Shaping a nanobody against an NlpC/P60 family protein

The target is an NlpC/P60 family protein from Nonomuraea pusilla, possibly a single domain of it. Its site centers on an alanine-rich helix carrying an exposed lysine, bordered by strands and loops.

Target: MSKRGIPYVWGGTTDRGYDCSGLTLKAYAAAGIELPRTAEEQYNAFTRKIAWDDLKPGDLVFFHGLGHVGMISRPGYMVHAPHTGDVVKEEQLSAWRKDSFVGAVRPDRKGVERWAQIQKQRRAPAPAMPTATL

Starting nanobody: QVQLQESGGGLVQAGGSLRLSCAASGSTSSIFAMGWYRQAPGKEREQVAGIIFGVLPFYADSVKGRFTISRDNDTVYLQMNSLKPEDTAVYYCAANTFDFRRGGRGYEYWGQGTQVTVSS

This is the structural model for those sequences.
Amino acid sequence: MSKRGIPYVWGGTTDRGYDCSGLTLKAYAAAGIELPRTAEEQYNAFTRKIAWDDLKPGDLVFFHGLGHVGMISRPGYMVHAPHTGDVVKEEQLSAWRKDSFVGAVRPDRKGVERWAQIQKQRRAPAPAMPTATL
Amino acid sequence: QVQLQESGGGLVQAGGSLRLSCAASGSTSSIFAMGWYRQAPGKEREQVAGIIFGVLPFYADSVKGRFTISRDNDTVYLQMNSLKPEDTAVYYCAANTFDFRRGGRGYEYWGQGTQVTVSS
Repeated sequence: MSKRGIPYVWGGTTDRGYDCSGLTLKAYAAAGIELPRTAEEQYNAFTRKIAWDDLKPGDLVFFHGLGHVGMISRPGYMVHAPHTGDVVKEEQLSAWRKDSFVGAVRPDRKGVERWAQIQKQRRAPAPAMPTATL
Repeated sequence: QVQLQESGGGLVQAGGSLRLSCAASGSTSSIFAMGWYRQAPGKEREQVAGIIFGVLPFYADSVKGRFTISRDNDTVYLQMNSLKPEDTAVYYCAANTFDFRRGGRGYEYWGQGTQVTVSS
């Protein structure tokens, strides 16, 4: 059966310390979308939530209380880094994954821009405290 | 390792069309994202279009409605219509794989570039 569109992929074997949200961040470079670094931030940056039955390629899917994120590669499948130091793999979404599903988002530029503005308004902690000199 | 080779650049009159192709070779089954960047003389390289998993396209605002990205197997295409002199640049194909040989943001693999010149 010929593949149309999405190629079947294998993760790399290198131990480069990519975590699950680092993979999704690197993937969205293709869209010119700079995702936030962590899975929780990636979930919270986009207000539109995607239902399990509406998942499409590119959607970010979250599990275990936002502790894990993957990306839909084709219908019924996700690509993810299961844990730091493991290989990236494509996994079929099973009932087990559905049971731990928290939600999904569909990243866009407007969501990332809104997130960046919100972080600026919260202001980072003061950059330096005066140091007493004698 | 992935190698990318662009083709289809050239000289065209404003309002005309060109179709760029980028053929990927090597470990291509791990490619999940491909795209096009361009760099005009004296300017920074900018993203033009990208496609994730061969089905999810993205475009810079300056080219929406005029350019179309698509992927067929190991080749990505950029159909450029209604070309303007401002589109004159070297166009680079780029790709990311699931093989994490390089960290950081952005694309890991790049082509040599193909010149597009739009005369007024």

Structures here are computed, so read every effect on binding as a prediction. Numbering is sequential along each chain, not an antibody scheme. Each candidate makes substitutions in the template, the best nanobody so far.

Binder Arg105, in CDR3, rests against target Leu25. Does the nanobody bind better with Arg105→Tyr?

Prediction: Yes, better, and this becomes the template. The binder shifts, and Tyr105 meets target Ala29, Ile33 and Glu34. A flat ring probably covers this partly nonpolar patch better than a flexible, charged chain.

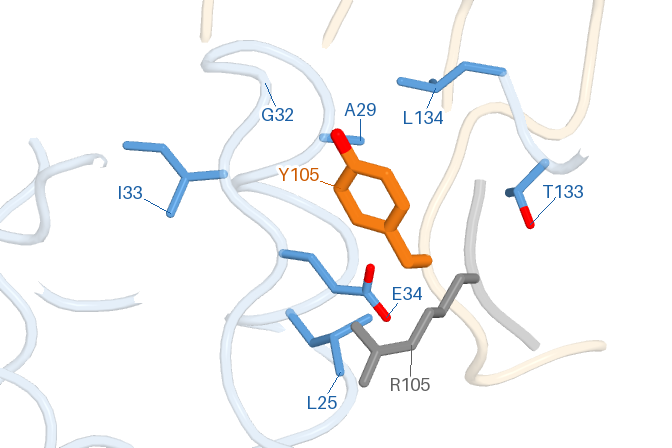
Arg105→Tyr near target Leu25, Ala29, Ile33 and Glu34, with the old side chain gray, the new orange and target residues blue. In every panel, a dashed line is a polar contact in that particular model; the text counts only contacts that most of the models share.

Binder Leu56, in CDR2, grazes target Pro57 and Gly58. Would you expect Leu56→Val to bind less or more avidly than the template?

Prediction: Less avidly. The binder repositions and Val56 packs against only target Pro57, suggesting that valine is too short here.

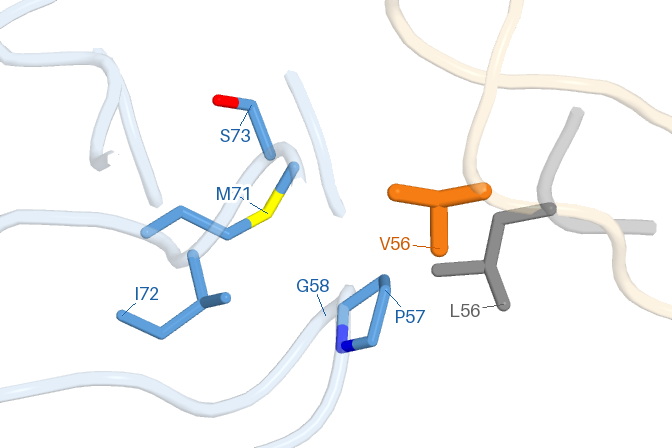
Leu56→Val beside target Pro57 and Gly58.

Binder Ala33, in CDR1, brushes target Ala27 and Ala30. What is Ala33→Trp likely to do to binding?

Prediction: Likely diminish it greatly. No reliable bound arrangement emerges, probably because the bulky indole cannot fit against the helix.

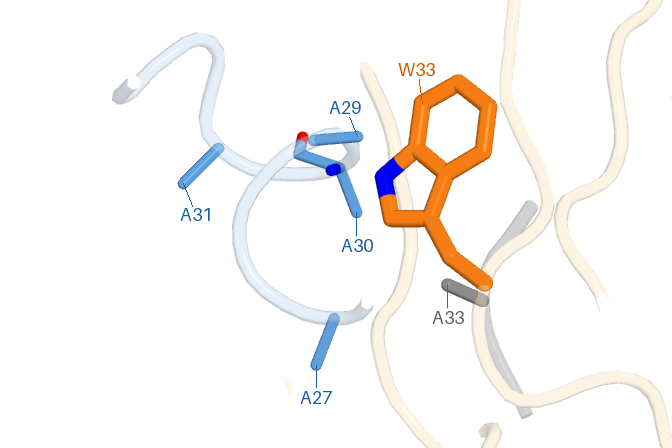
Ala33→Trp overlaid on the earlier pose, near target Ala27 and Ala30.

Binder Phe53 contacts target Ile6, Met71, Ser73 and Val79, while binder Phe98 contacts target Val9, Leu23, Val79 and Val88. Is binding better with Phe53→Met, Phe98→Tyr and Ala33→Ser?

Prediction: No, far worse. The complex is too uncertain to interpret. Each substitution disturbs a largely nonpolar contact, but none can be blamed individually.

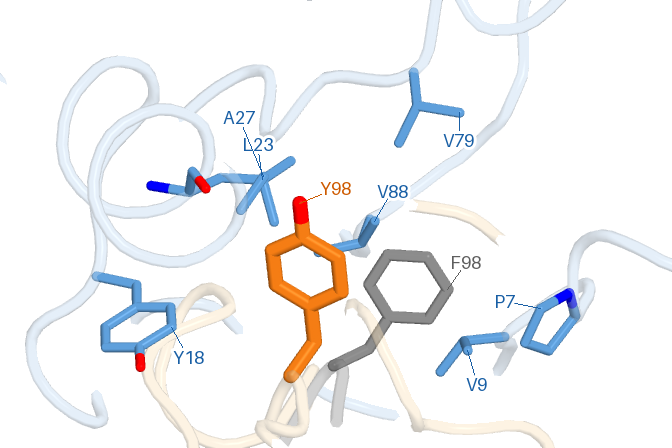
Phe98→Tyr overlaid on the earlier pose, among target Val9, Leu23, Val79 and Val88.

With binder Leu56 still skimming target Pro57 and Gly58, and Phe98 on its hydrophobic patch, does Leu56→Ile plus Phe98→Ser bind less or more avidly?

Prediction: More avidly, and both are kept. Ile56 packs against target Pro57 and Gly58, while Ser98 lightly touches the target's Trp10–Thr13 stretch and Val88. Binder Ile52 gains target Met71, and binder Phe100 gains target Gly22. Shedding the ring may let the loops reseat, though the credit cannot be divided.

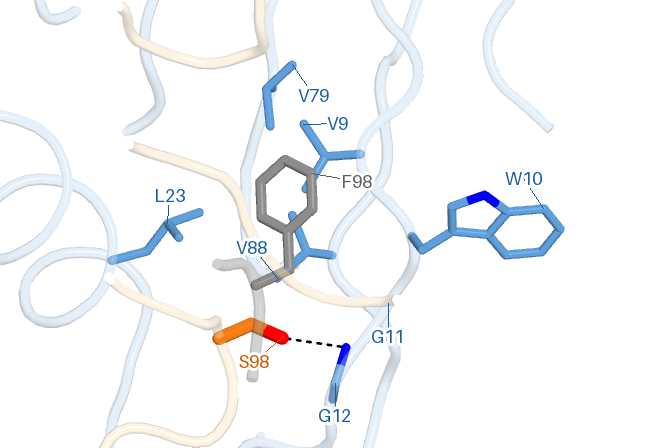
Phe98→Ser near target Val9, Trp10, Leu23 and Val88.

In CDR2, Ile52 touches target Ala27, Tyr28, Ala30 and Met71; Phe53 touches target Met71 and Val79; and Phe58 touches target Tyr28, Ala30 and Ala31. What are Ile52→Val, Phe53→Leu and Phe58→Arg likely to do?

Prediction: Likely weaken binding severely. No dependable placement is found. Trimming hydrophobic side chains while adding a charge plausibly undermines this nonpolar cluster.

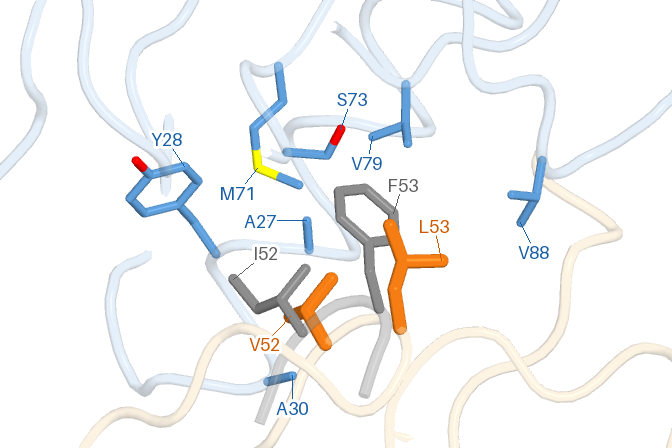
Phe53→Leu and Ile52→Val near target Ala27, Met71 and Val79.

Binder Gly50 just reaches target Ala30, Phe58 lies nearby on the helix, and Arg101 has no steady partner. Is binding better with Gly50→Leu, Phe58→Met and Arg101→Gly?

Prediction: No, about the same, so the template stays. Leu50 takes up target Ala31, and Met58 retains only target Tyr28. The shifted binder gains CDR2 packing but loses backbone hydrogen bonds made by its framework Gln47, so the effects may cancel.

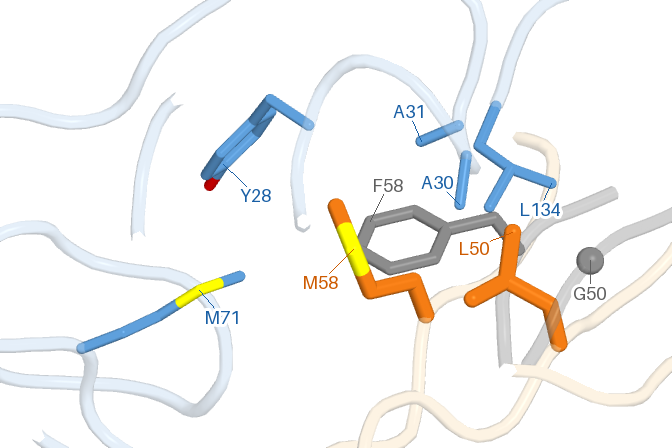
Phe58→Met and Gly50→Leu beside target Tyr28, Ala30 and Ala31.

Binder Phe32, in CDR1, lies across target Leu23, Lys26 and Ala27. Does Phe32→Leu bind less or more avidly?

Prediction: Less avidly. Leu32 contacts target Tyr18 and Leu23 but leaves Lys26 and Ala27 as the binder moves. The broader ring probably spans the helix better.

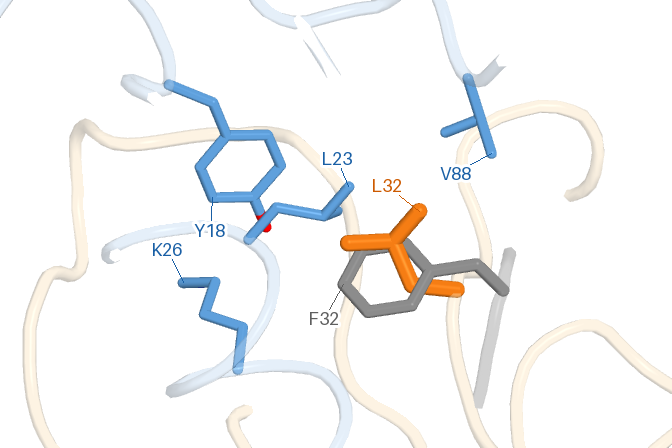
Phe32→Leu near target Tyr18, Leu23 and Lys26, with the old binder overlaid on the new pose.

Binder Phe100, in CDR3, nestles among target Tyr18, Gly22, Leu23 and Lys26. How is Phe100→Trp likely to affect binding?

Prediction: Likely reduce it. Trp100 keeps target Gly22 and Leu23 but trades Tyr18 and Lys26 for Asp19. The larger ring seems unable to occupy the same niche.

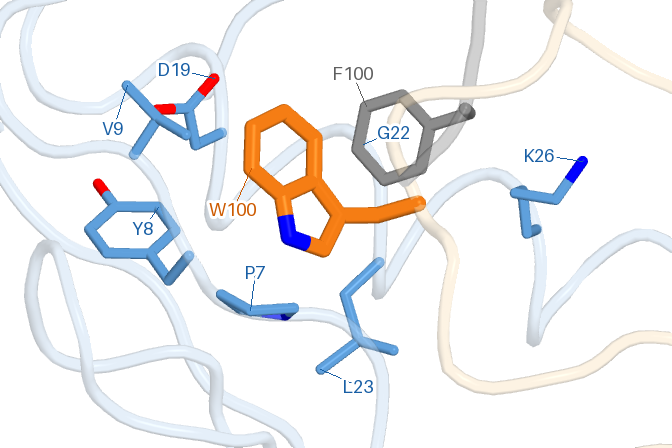
Phe100→Trp near target Asp19, Gly22, Leu23 and Lys26.

Binder Ser30 grazes target Trp10 and Gly11, and binder Ala33 sits close to target Lys26, Ala27 and Ala30. Do Ser30→Tyr and Ala33→Leu improve binding?

Prediction: No, it is far worse, with no credible docking. Crowding at binder position 33 would fit the earlier failures, but Tyr30 may contribute.

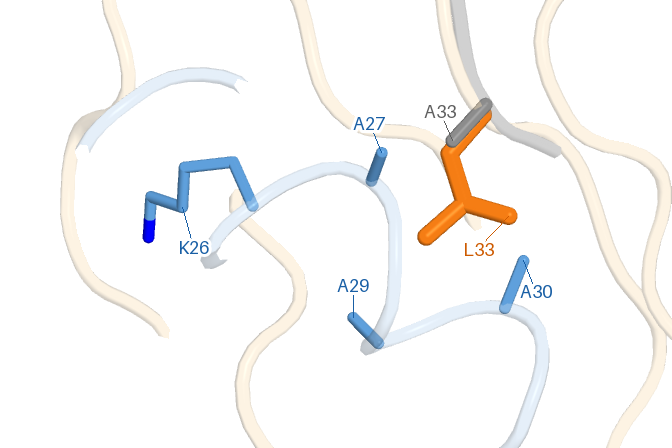
Ala33→Leu overlaid on the earlier pose, near target Lys26, Ala27 and Ala30.

Binder Val55, in CDR2, makes only glancing contact with target Ser73. Does Val55→His bind less or more avidly?

Prediction: More avidly, giving a new template. His55 hydrogen-bonds to the target's Ser73 backbone, which valine's side chain cannot do. This apparently outweighs the hydrogen bonds lost by binder Gln47 and Tyr107.

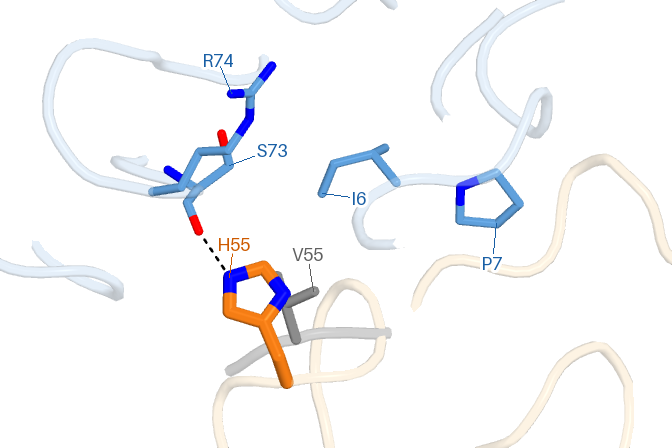
Val55→His beside target Ser73 and Arg74.

Binder Asp99, in CDR3, sits against target Gly12. What is Asp99→Val likely to do?

Prediction: Likely diminish binding sharply. Val99 gains packing and a backbone hydrogen bond with target Tyr18, but the binder shifts and its Phe32 loses target Trp10 and Leu23. Aspartate may help shape the loop; the contacts alone hardly explain so large a drop.

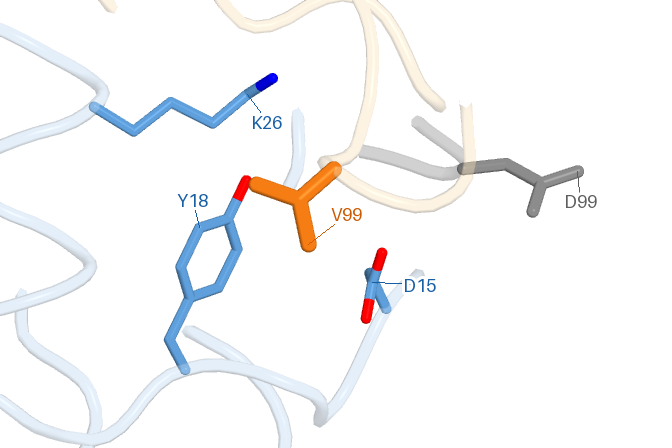
Asp99→Val near target Asp15, Tyr18 and Lys26, with the old binder overlaid on the new pose.

Binder Ile31 has no consistent contact, whereas Tyr105 covers target Ala29 and Gly32 through Glu34. Is binding better with Ile31→Ser and Tyr105→Ile?

Prediction: No, worse. Ser31 brushes target Trp10, and Ile105 keeps only target Ala29. Losing the ring's coverage is a plausible cause, though neither substitution is tested alone.

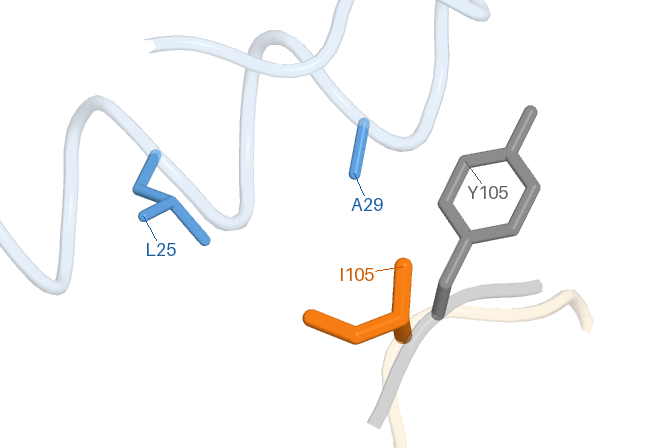
Tyr105→Ile near target Leu25 and Ala29, with the old binder overlaid on the new pose.

In CDR3, Arg101 and Glu108 now skim target Lys26, and Tyr107 rests on target Ala29 and Ala30. Does a candidate with Arg101→Trp, Tyr107→Met and Glu108→Asp bind less or more avidly?

Prediction: More avidly, and the set carries forward. Trp101 spreads over target Tyr18, Gly22, Lys26 and Arg37, Asp108 forms a salt bridge with Lys26, and Met107 retains the alanines. Broader packing and better charge pairing may both help.

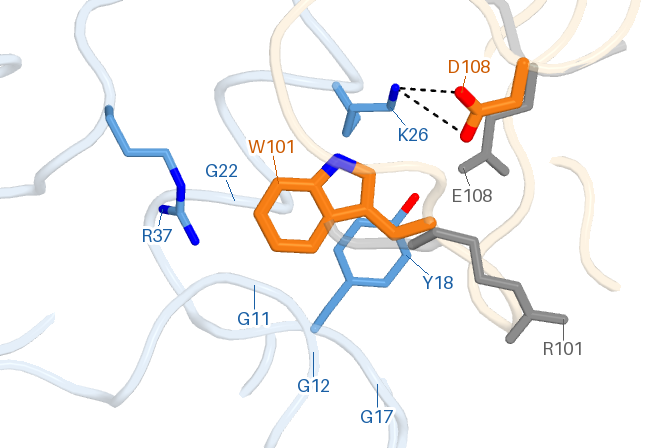
Arg101→Trp and Glu108→Asp near target Tyr18, Gly22, Lys26 and Arg37.

Binder Ile52 now presses against target Ala27 and Met71. What is Ile52→Val alone likely to do?

Prediction: Likely diminish binding greatly. Val52 keeps the same partners, although binder Phe53 loses target Ser73. Looser packing is possible, but the contacts leave the size of the loss unexplained.

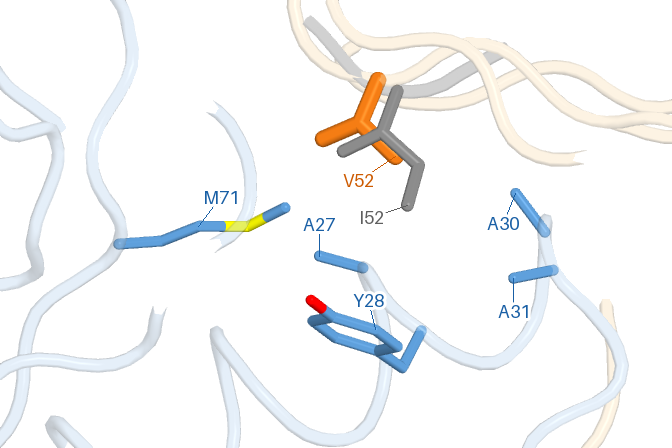
Ile52→Val near target Ala27 and Met71.

The best design carries Val55→His, Leu56→Ile, Phe98→Ser, Arg101→Trp, Arg105→Tyr, Tyr107→Met and Glu108→Asp. It is predicted to bind far better than the starting nanobody, with a confidently modeled interface.

Best design: QVQLQESGGGLVQAGGSLRLSCAASGSTSSIFAMGWYRQAPGKEREQVAGIIFGHIPFYADSVKGRFTISRDNDTVYLQMNSLKPEDTAVYYCAANTSDFWRGGYGMDYWGQGTQVTVSS

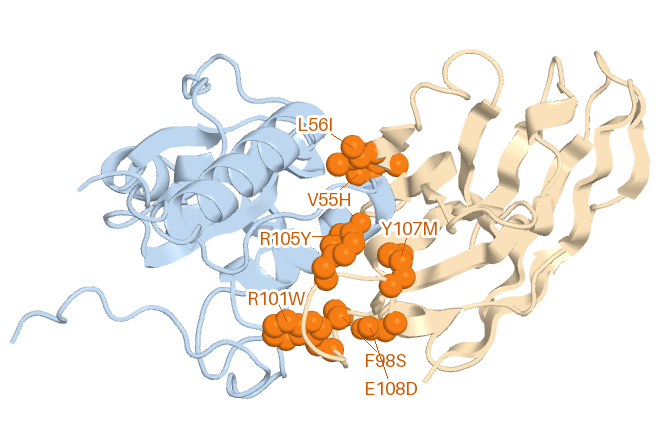
The complete complex, with the target pale blue, the binder pale orange and side chains changed from the start as orange spheres.

The predictions favor close nonpolar packing around the target's helix: binder Phe32 across it, Ile52 between target Ala27 and Met71, and Phe53, Ile56 and Phe58 alongside. They favor aromatic side chains at binder positions 100, 101 and 105, an acid at 108 facing target Lys26, and a hydrogen-bonding side chain at 55 for the target's Ser73 backbone. They disfavor bulk at binder position 33, valine at 52, 56 or 99, leucine at 32 and tryptophan at 100.